Nanobody substitutions against Protogenin A

The target is an Ig-like domain of Protogenin A from Danio rerio.

Target sequence: STFTQQPASIIVMEGSVARFTCKITATPPPIITWEFNRVTLPLATERITVLPSGVLQIQGVEQRDAGSYRCVAANIVSRRRSTEATLT

Starting nanobody (VHH), numbered sequentially along the chain: QLQLVESGGGLVQAGGSLRLSCTASGSATSMGWFRQGPGKEREFVASIDVASGRTYYADSVKGRFTISRDNAKNTLYLQMNSLKSEDTAVYYCAALGYEPGTDLAHHWGKGTRVTVSS

Computed backbone of the complex, before any changes:
Amino acid sequence: STFTQQPASIIVMEGSVARFTCKITATPPPIITWEFNRVTLPLATERITVLPSGVLQIQGVEQRDAGSYRCVAANIVSRRRSTEATLT
Amino acid sequence: QLQLVESGGGLVQAGGSLRLSCTASGSATSMGWFRQGPGKEREFVASIDVASGRTYYADSVKGRFTISRDNAKNTLYLQMNSLKSEDTAVYYCAALGYEPGTDLAHHWGKGTRVTVSS
Repeated sequence: STFTQQPASIIVMEGSVARFTCKITATPPPIITWEFNRVTLPLATERITVLPSGVLQIQGVEQRDAGSYRCVAANIVSRRRSTEATLT
Repeated sequence: QLQLVESGGGLVQAGGSLRLSCTASGSATSMGWFRQGPGKEREFVASIDVASGRTYYADSVKGRFTISRDNAKNTLYLQMNSLKSEDTAVYYCAALGYEPGTDLAHHWGKGTRVTVSS
């Protein structure tokens, strides 16, 4: 695998901040997006963002955010998915 | 759906030059060129990151090929200099862009043929 860091499962309190990290080495450098329960996670919401580093940040965690997360790394050559990590 | 239309292919003598063009019907995050020679697998040639303008090249074409993009015309170019018989291939324009309701997806043109004669 070209992933150098897979996202890790986390347990967080409601209302706190959750962060998922993935890192991948590829040329050209890939664009990182995230899936929630295998569906592309929309980035238009104020509490869910992808930082420039590719880190998924969820502020004000709610019970509905619980589930499975994975990152998707894509460049012009290929597209790859990380292992899944849970938010509990 | 993002459409990609290549042009500029043809027959050229070894050592010669050609410029390929690819017009896109919409926006992409990155664009590039691939090629497939006779009896070979499709291989990466060059790409450009649309936002930053950074370029990437396969080792086999570095110093001979230049990728560029004209934002106003939404057109991708590949300037191919010092052509060799090994460059004979169908050249495909490619783009990485969003599809409605899905992840980033790869889009391909139908290709333009380049033949380099000795």

All structures and outcomes here are computational predictions, and none has been tested by experiment.

1. S30K is predicted to diminish binding sharply relative to the starting design, the first parent sequence. Binder S30, in CDR1, only grazes target I76. With lysine there, the complex cannot be modelled reliably. A long, charged side chain is probably hard to accommodate beside this hydrophobic target residue.

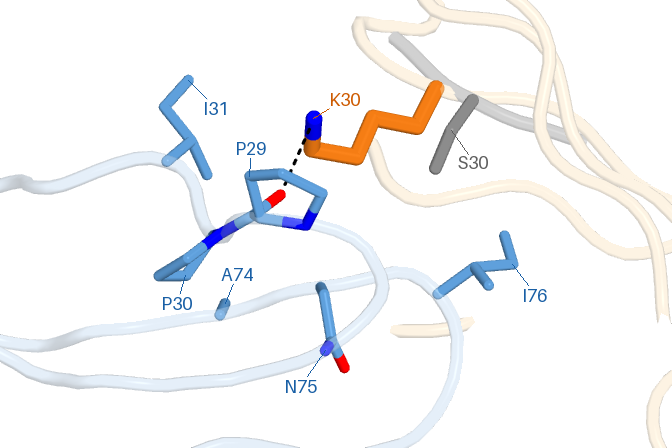
S30K near target P29, P30, I31 and A74 to I76, with the old side chain gray, the new one orange and target residues blue. Throughout, dashed lines are the polar contacts of just the one model drawn; the text follows the consensus of the predictions, so the two can differ.

2. S47L ranks far worse than the parent sequence. Binder S47, at the start of the strand leading into CDR2, rests against target I76, and the leucine candidate has no dependable binding pose. Although leucine suits isoleucine chemically, the space seems too small for it.

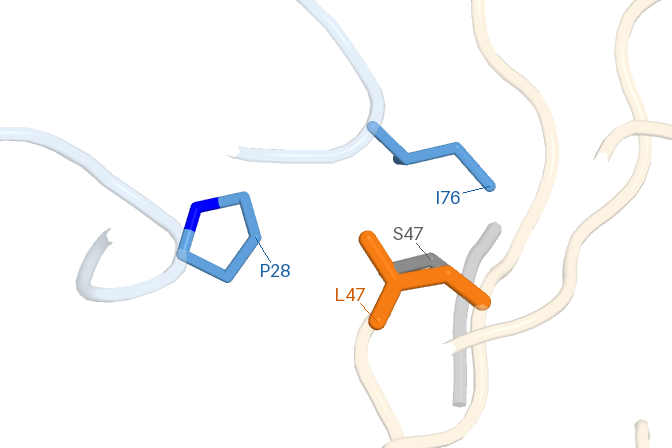
S47L with target P28 and I76.

3. With S30N and L96I together, computed binding goes down steeply. In the parent sequence, binder S30 brushes target I76, while binder L96 in CDR3 lies against target A74 and N75. The candidate cannot be placed on the target with confidence, and the loss cannot be assigned to either substitution alone.

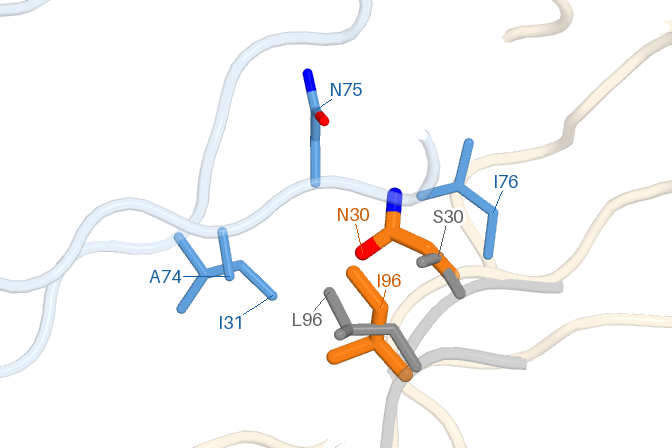
S30N and L96I with target I31, A74, N75 and I76.

4. T102I leaves predicted binding about the same. Threonine and isoleucine at this CDR3 position both make only marginal contact with target T40, so the added hydrophobic surface has little to cover. Next door, binder D103 gains contact with target T33 and loses a hydrogen bond to target T40. The substitution is not kept.

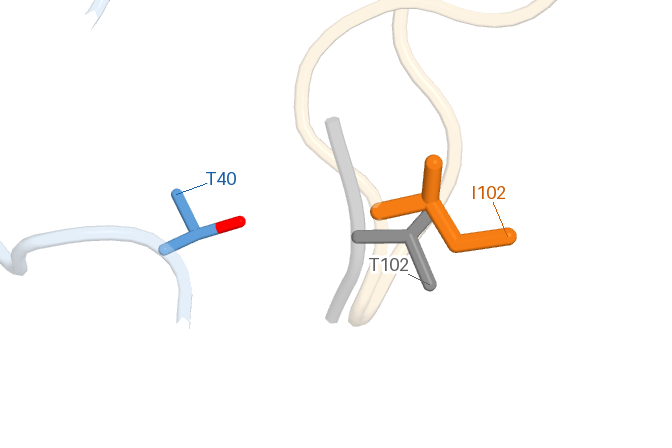
T102I beside target T40.

5. The S47M candidate is predicted to bind worse. Methionine keeps the serine's contact with target I76 and also reaches target P28, while binder D103 is no longer close to the like charge of target E35. These apparently favorable changes do not explain the loss. Methionine may crowd the site, with its flexible, unbranched chain making it less disruptive than leucine.

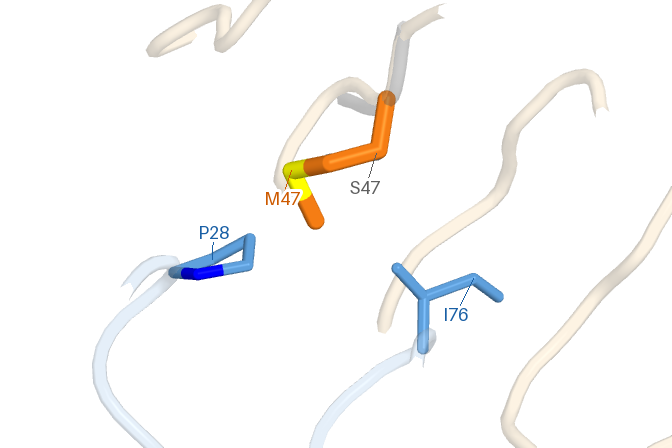
S47M with target P28 and I76.

6. G32F makes predicted binding much weaker. Binder G32, on the strand following CDR1, makes slight contact with target I76, and no reliable complex emerges with phenylalanine. The absence of a side chain probably leaves room for the target that an aromatic ring would fill.

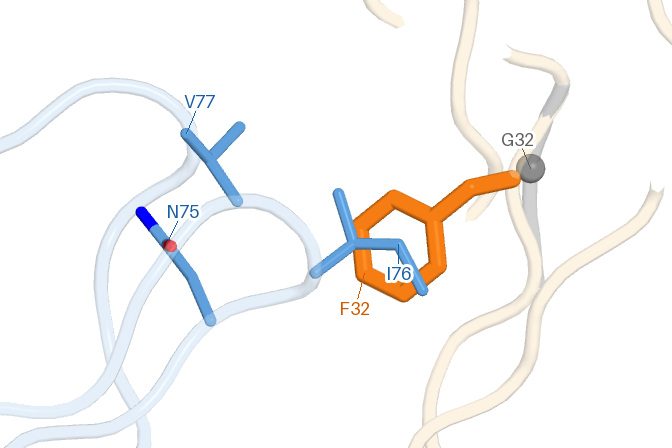
G32F laid onto the parent sequence's pose, with target N75, I76 and V77.

7. S47V combined with A95Y ranks far worse. Both binder positions border target I76, with S47 set against it and A95, at the base of CDR3, just reaching it. The candidate's pose is too uncertain to interpret. Crowding is a plausible cause, though either larger side chain could be responsible.

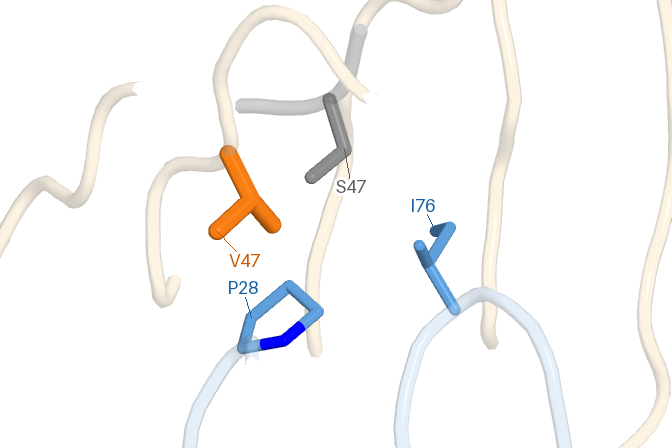
S47V with target P28 and I76.

8. M31V ranks level with the parent sequence and is not carried forward. Binder residue 31, at the end of CDR1, skims target I76 with either side chain. Binder S30 and L96 now settle against target I76, while binder L104 loses contact with target A74, and these shifts may offset each other.

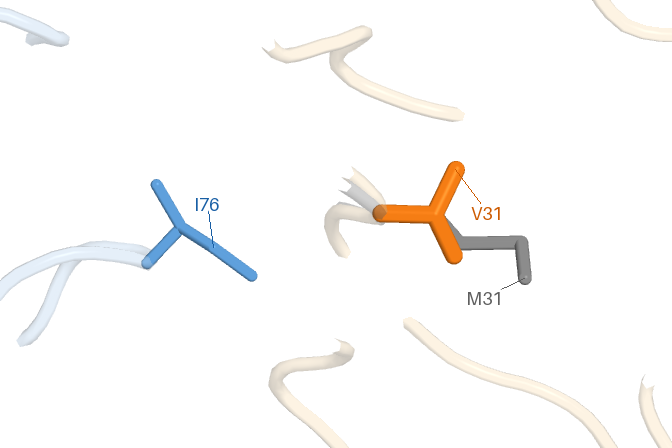
M31V beside target I76.

9. T29F with S30I is predicted to diminish binding. In CDR1, phenylalanine keeps the threonine's contact with target I31, and isoleucine presses on target N75 and I76, where serine only grazed I76. Binder L96 gains target I31, but binder F44 loses target V77, and binder L104 loses target I31 and A74. The bulkier pair appears to make its contacts at the expense of existing ones.

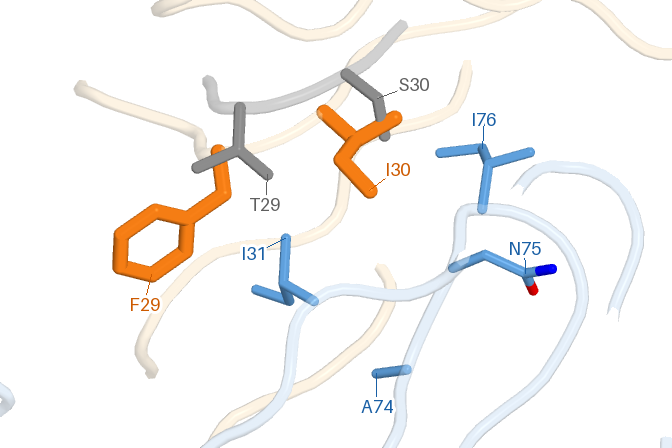
T29F and S30I with target I31, A74, N75 and I76.

10. With D103A, computed binding goes up. Binder D103 in CDR3 hydrogen bonds to target T40, including through the backbone, but holds its negative charge near target E35. Alanine trades those bonds for simple packing against target T40. Relief of charge repulsion, and perhaps a lower cost of shedding water, seems to outweigh the lost bonds. This candidate becomes the parent sequence.

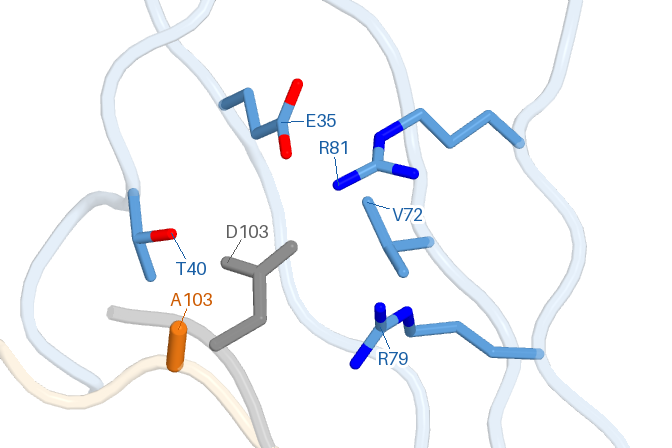
D103A with target E35, T40, V72, R79 and R81.

11. A94F is predicted to bind far worse than the new parent sequence. The methyl group of binder A94, just before CDR3, sits against target I76, whereas phenylalanine yields no trustworthy pose. The ring probably needs the space that target I76 occupies.

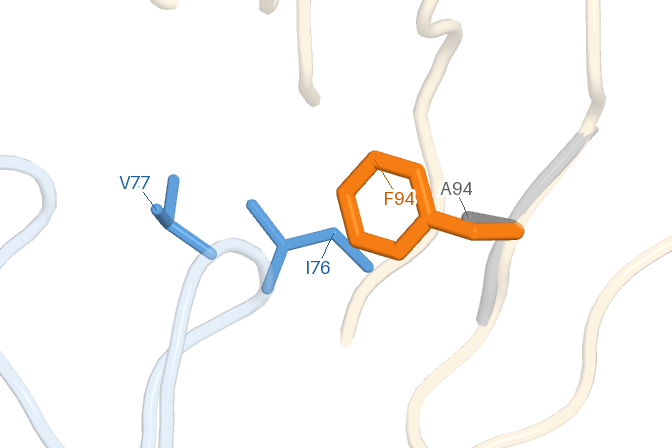
A94F laid onto the parent sequence's pose, with target I76 and V77.

12. H106Y leaves computed binding essentially unchanged. Binder H106, late in CDR3, hydrogen bonds to the backbone of target N75 and I76 and contacts target I76 and S78. Tyrosine bonds to the backbone of target N75, S78 and R79, and lies against these residues and I76. Binder L96 gains target I76, but binder S47 loses it and binder L104 loses target A74. The tyrosine's wider reach may be cancelled by these losses, and histidine stays.

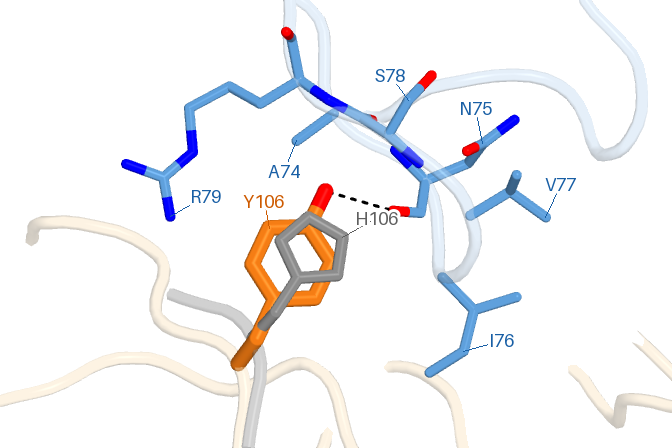
H106Y with target residues A74 through R79.

13. Y56F together with G97A is predicted to boost binding. Binder residue 56, just after CDR2, covers target T27, P28 and P29 with either ring, and binder residue 97 in CDR3 has no consistent target contact before or after. The contacts therefore do not explain the gain. Phenylalanine may better suit the nonpolar prolines, or alanine may stiffen CDR3, but neither is tested alone. Both join D103A in the parent sequence.

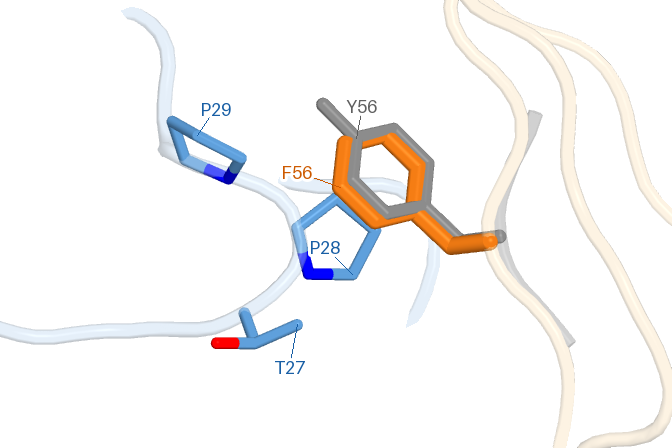
Y56F with target T27, P28 and P29.

14. Y98R ranks worse. Binder Y98 in CDR3 leans on L43 in a target loop. Arginine retains that contact, and binder T102 gains one with target P42. A flexible, charged side chain is likely a poorer partner for leucine than an aromatic ring is.

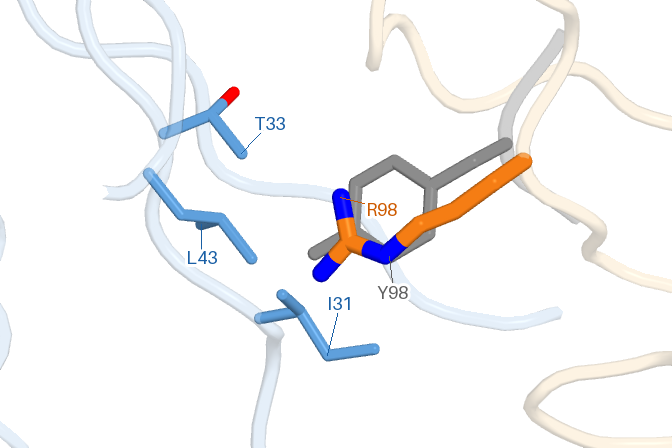
Y98R with target I31, T33 and L43.

15. Predicted binding is stronger with T102G. Threonine only brushes target T40, and glycine only brushes target T33 and T40, so direct contacts offer little explanation. Since isoleucine made no difference here in an earlier parent sequence, the benefit may come from glycine allowing a CDR3 backbone shape that both branched residues resist. T102G is added to the parent sequence.

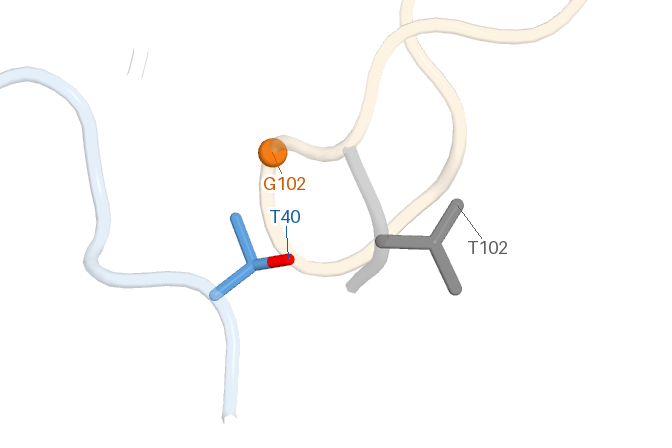
T102G beside target T40, with the earlier binder laid onto this candidate's pose.

16. With T29I and S47E, computed binding goes down sharply. Binder residue 29 still touches target I31. Glutamate keeps the serine's contact with target I76 and adds target P28, and binder L104 gains target T33. A larger, charged group between nonpolar residues is a likely liability, consistent with the other losses at binder position 47, although T29I may contribute.

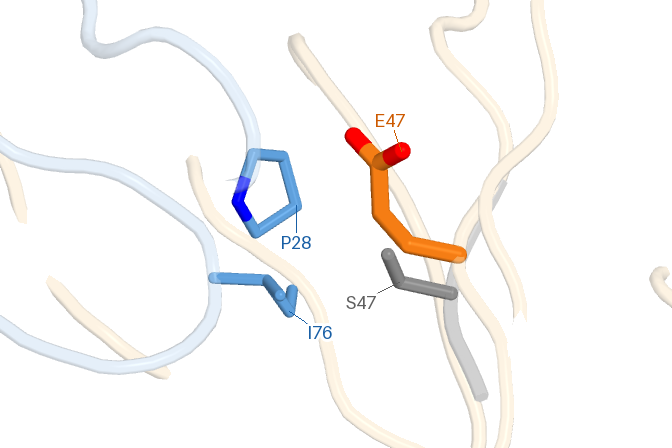
S47E with target P28 and I76.

17. S30I on its own is predicted to bind worse. Where serine scarcely meets target I76, isoleucine rests against both target I31 and I76. The added hydrophobic contact does not account for the decline. Every candidate with a larger residue here ranks worse, whether it is charged, polar or nonpolar, which suggests a constraint on size or CDR1 shape.

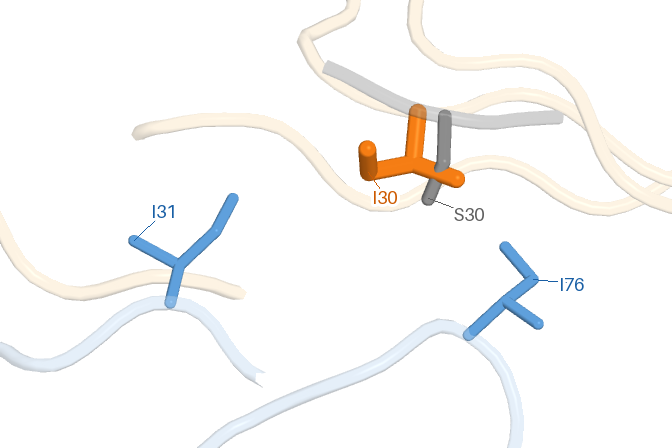
S30I with target I31 and I76.

18. L104D is predicted to diminish binding greatly. Binder L104 in CDR3 lies across the target's strand residues I31 and A74 and forms a backbone hydrogen bond with target R79. With aspartate, no credible pose is found. Placing a charge on this hydrophobic patch probably costs more than any attraction to target R79 could repay.

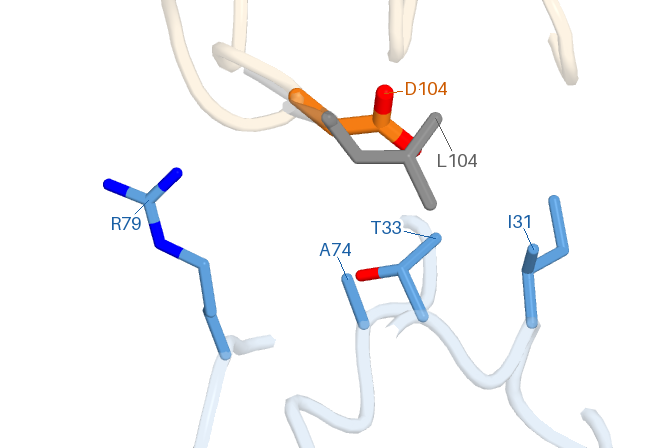
L104D with target I31, T33, A74 and R79.

19. L96F ranks far worse. Phenylalanine keeps the leucine's contacts with target A74 and N75 and extends to target I76. However, binder F34 loses target V77, and binder F44 and S47 both lose target I76. The larger ring appears to lever this target loop away from the nanobody framework.

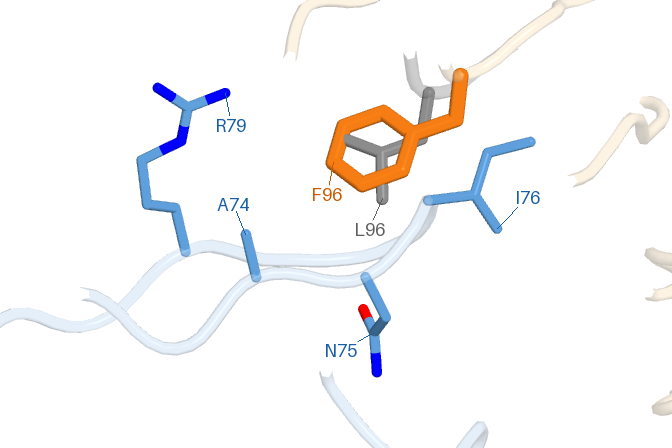
L96F with target A74, N75, I76 and R79.

The best design overall is candidate 15, which carries Y56F, G97A, T102G and D103A. It ranks far better than the starting design, and its interface is predicted with confidence.

Final sequence: QLQLVESGGGLVQAGGSLRLSCTASGSATSMGWFRQGPGKEREFVASIDVASGRTFYADSVKGRFTISRDNAKNTLYLQMNSLKSEDTAVYYCAALAYEPGGALAHHWGKGTRVTVSS

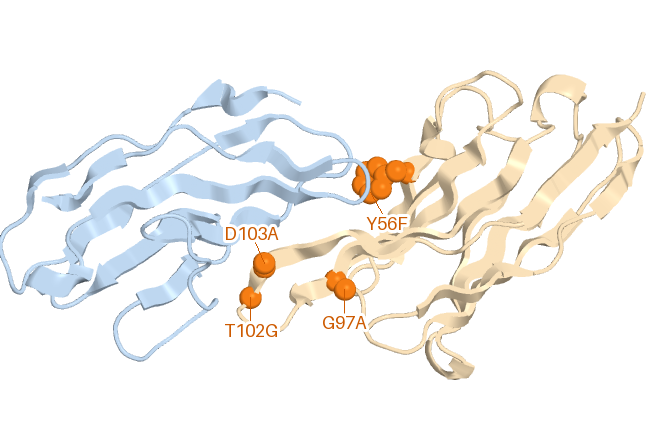
The final complex, with the target pale blue, the binder pale orange and the side chains that differ from the start as orange spheres.

The predictions favor a binder that receives the target's I76 and V77 loop in a close-fitting, largely hydrophobic cradle. Binder F34 and F44 supply aromatic surfaces, while S30, G32, S47 and A94 do best left small. Binder position 96 favors leucine against target A74 and N75. At binder position 106, histidine and tyrosine serve about equally, each hydrogen bonding to the target backbone.

Around that core, the favored design has binder T29 against target I31, an aromatic ring at 56 over target T27 to P29, tyrosine at 98 against target L43, and leucine at 104 on target I31 and A74. Small, uncharged residues are preferred near target T40, with glycine at binder position 102 and alanine at 103. Y56F and G97A are supported only as a pair.

The predictions argue against extra bulk in the cradle around target I76, charged side chains on the target's hydrophobic patches, and an acidic residue near target E35. Added contacts alone are a poor guide to predicted binding, especially when they displace existing packing.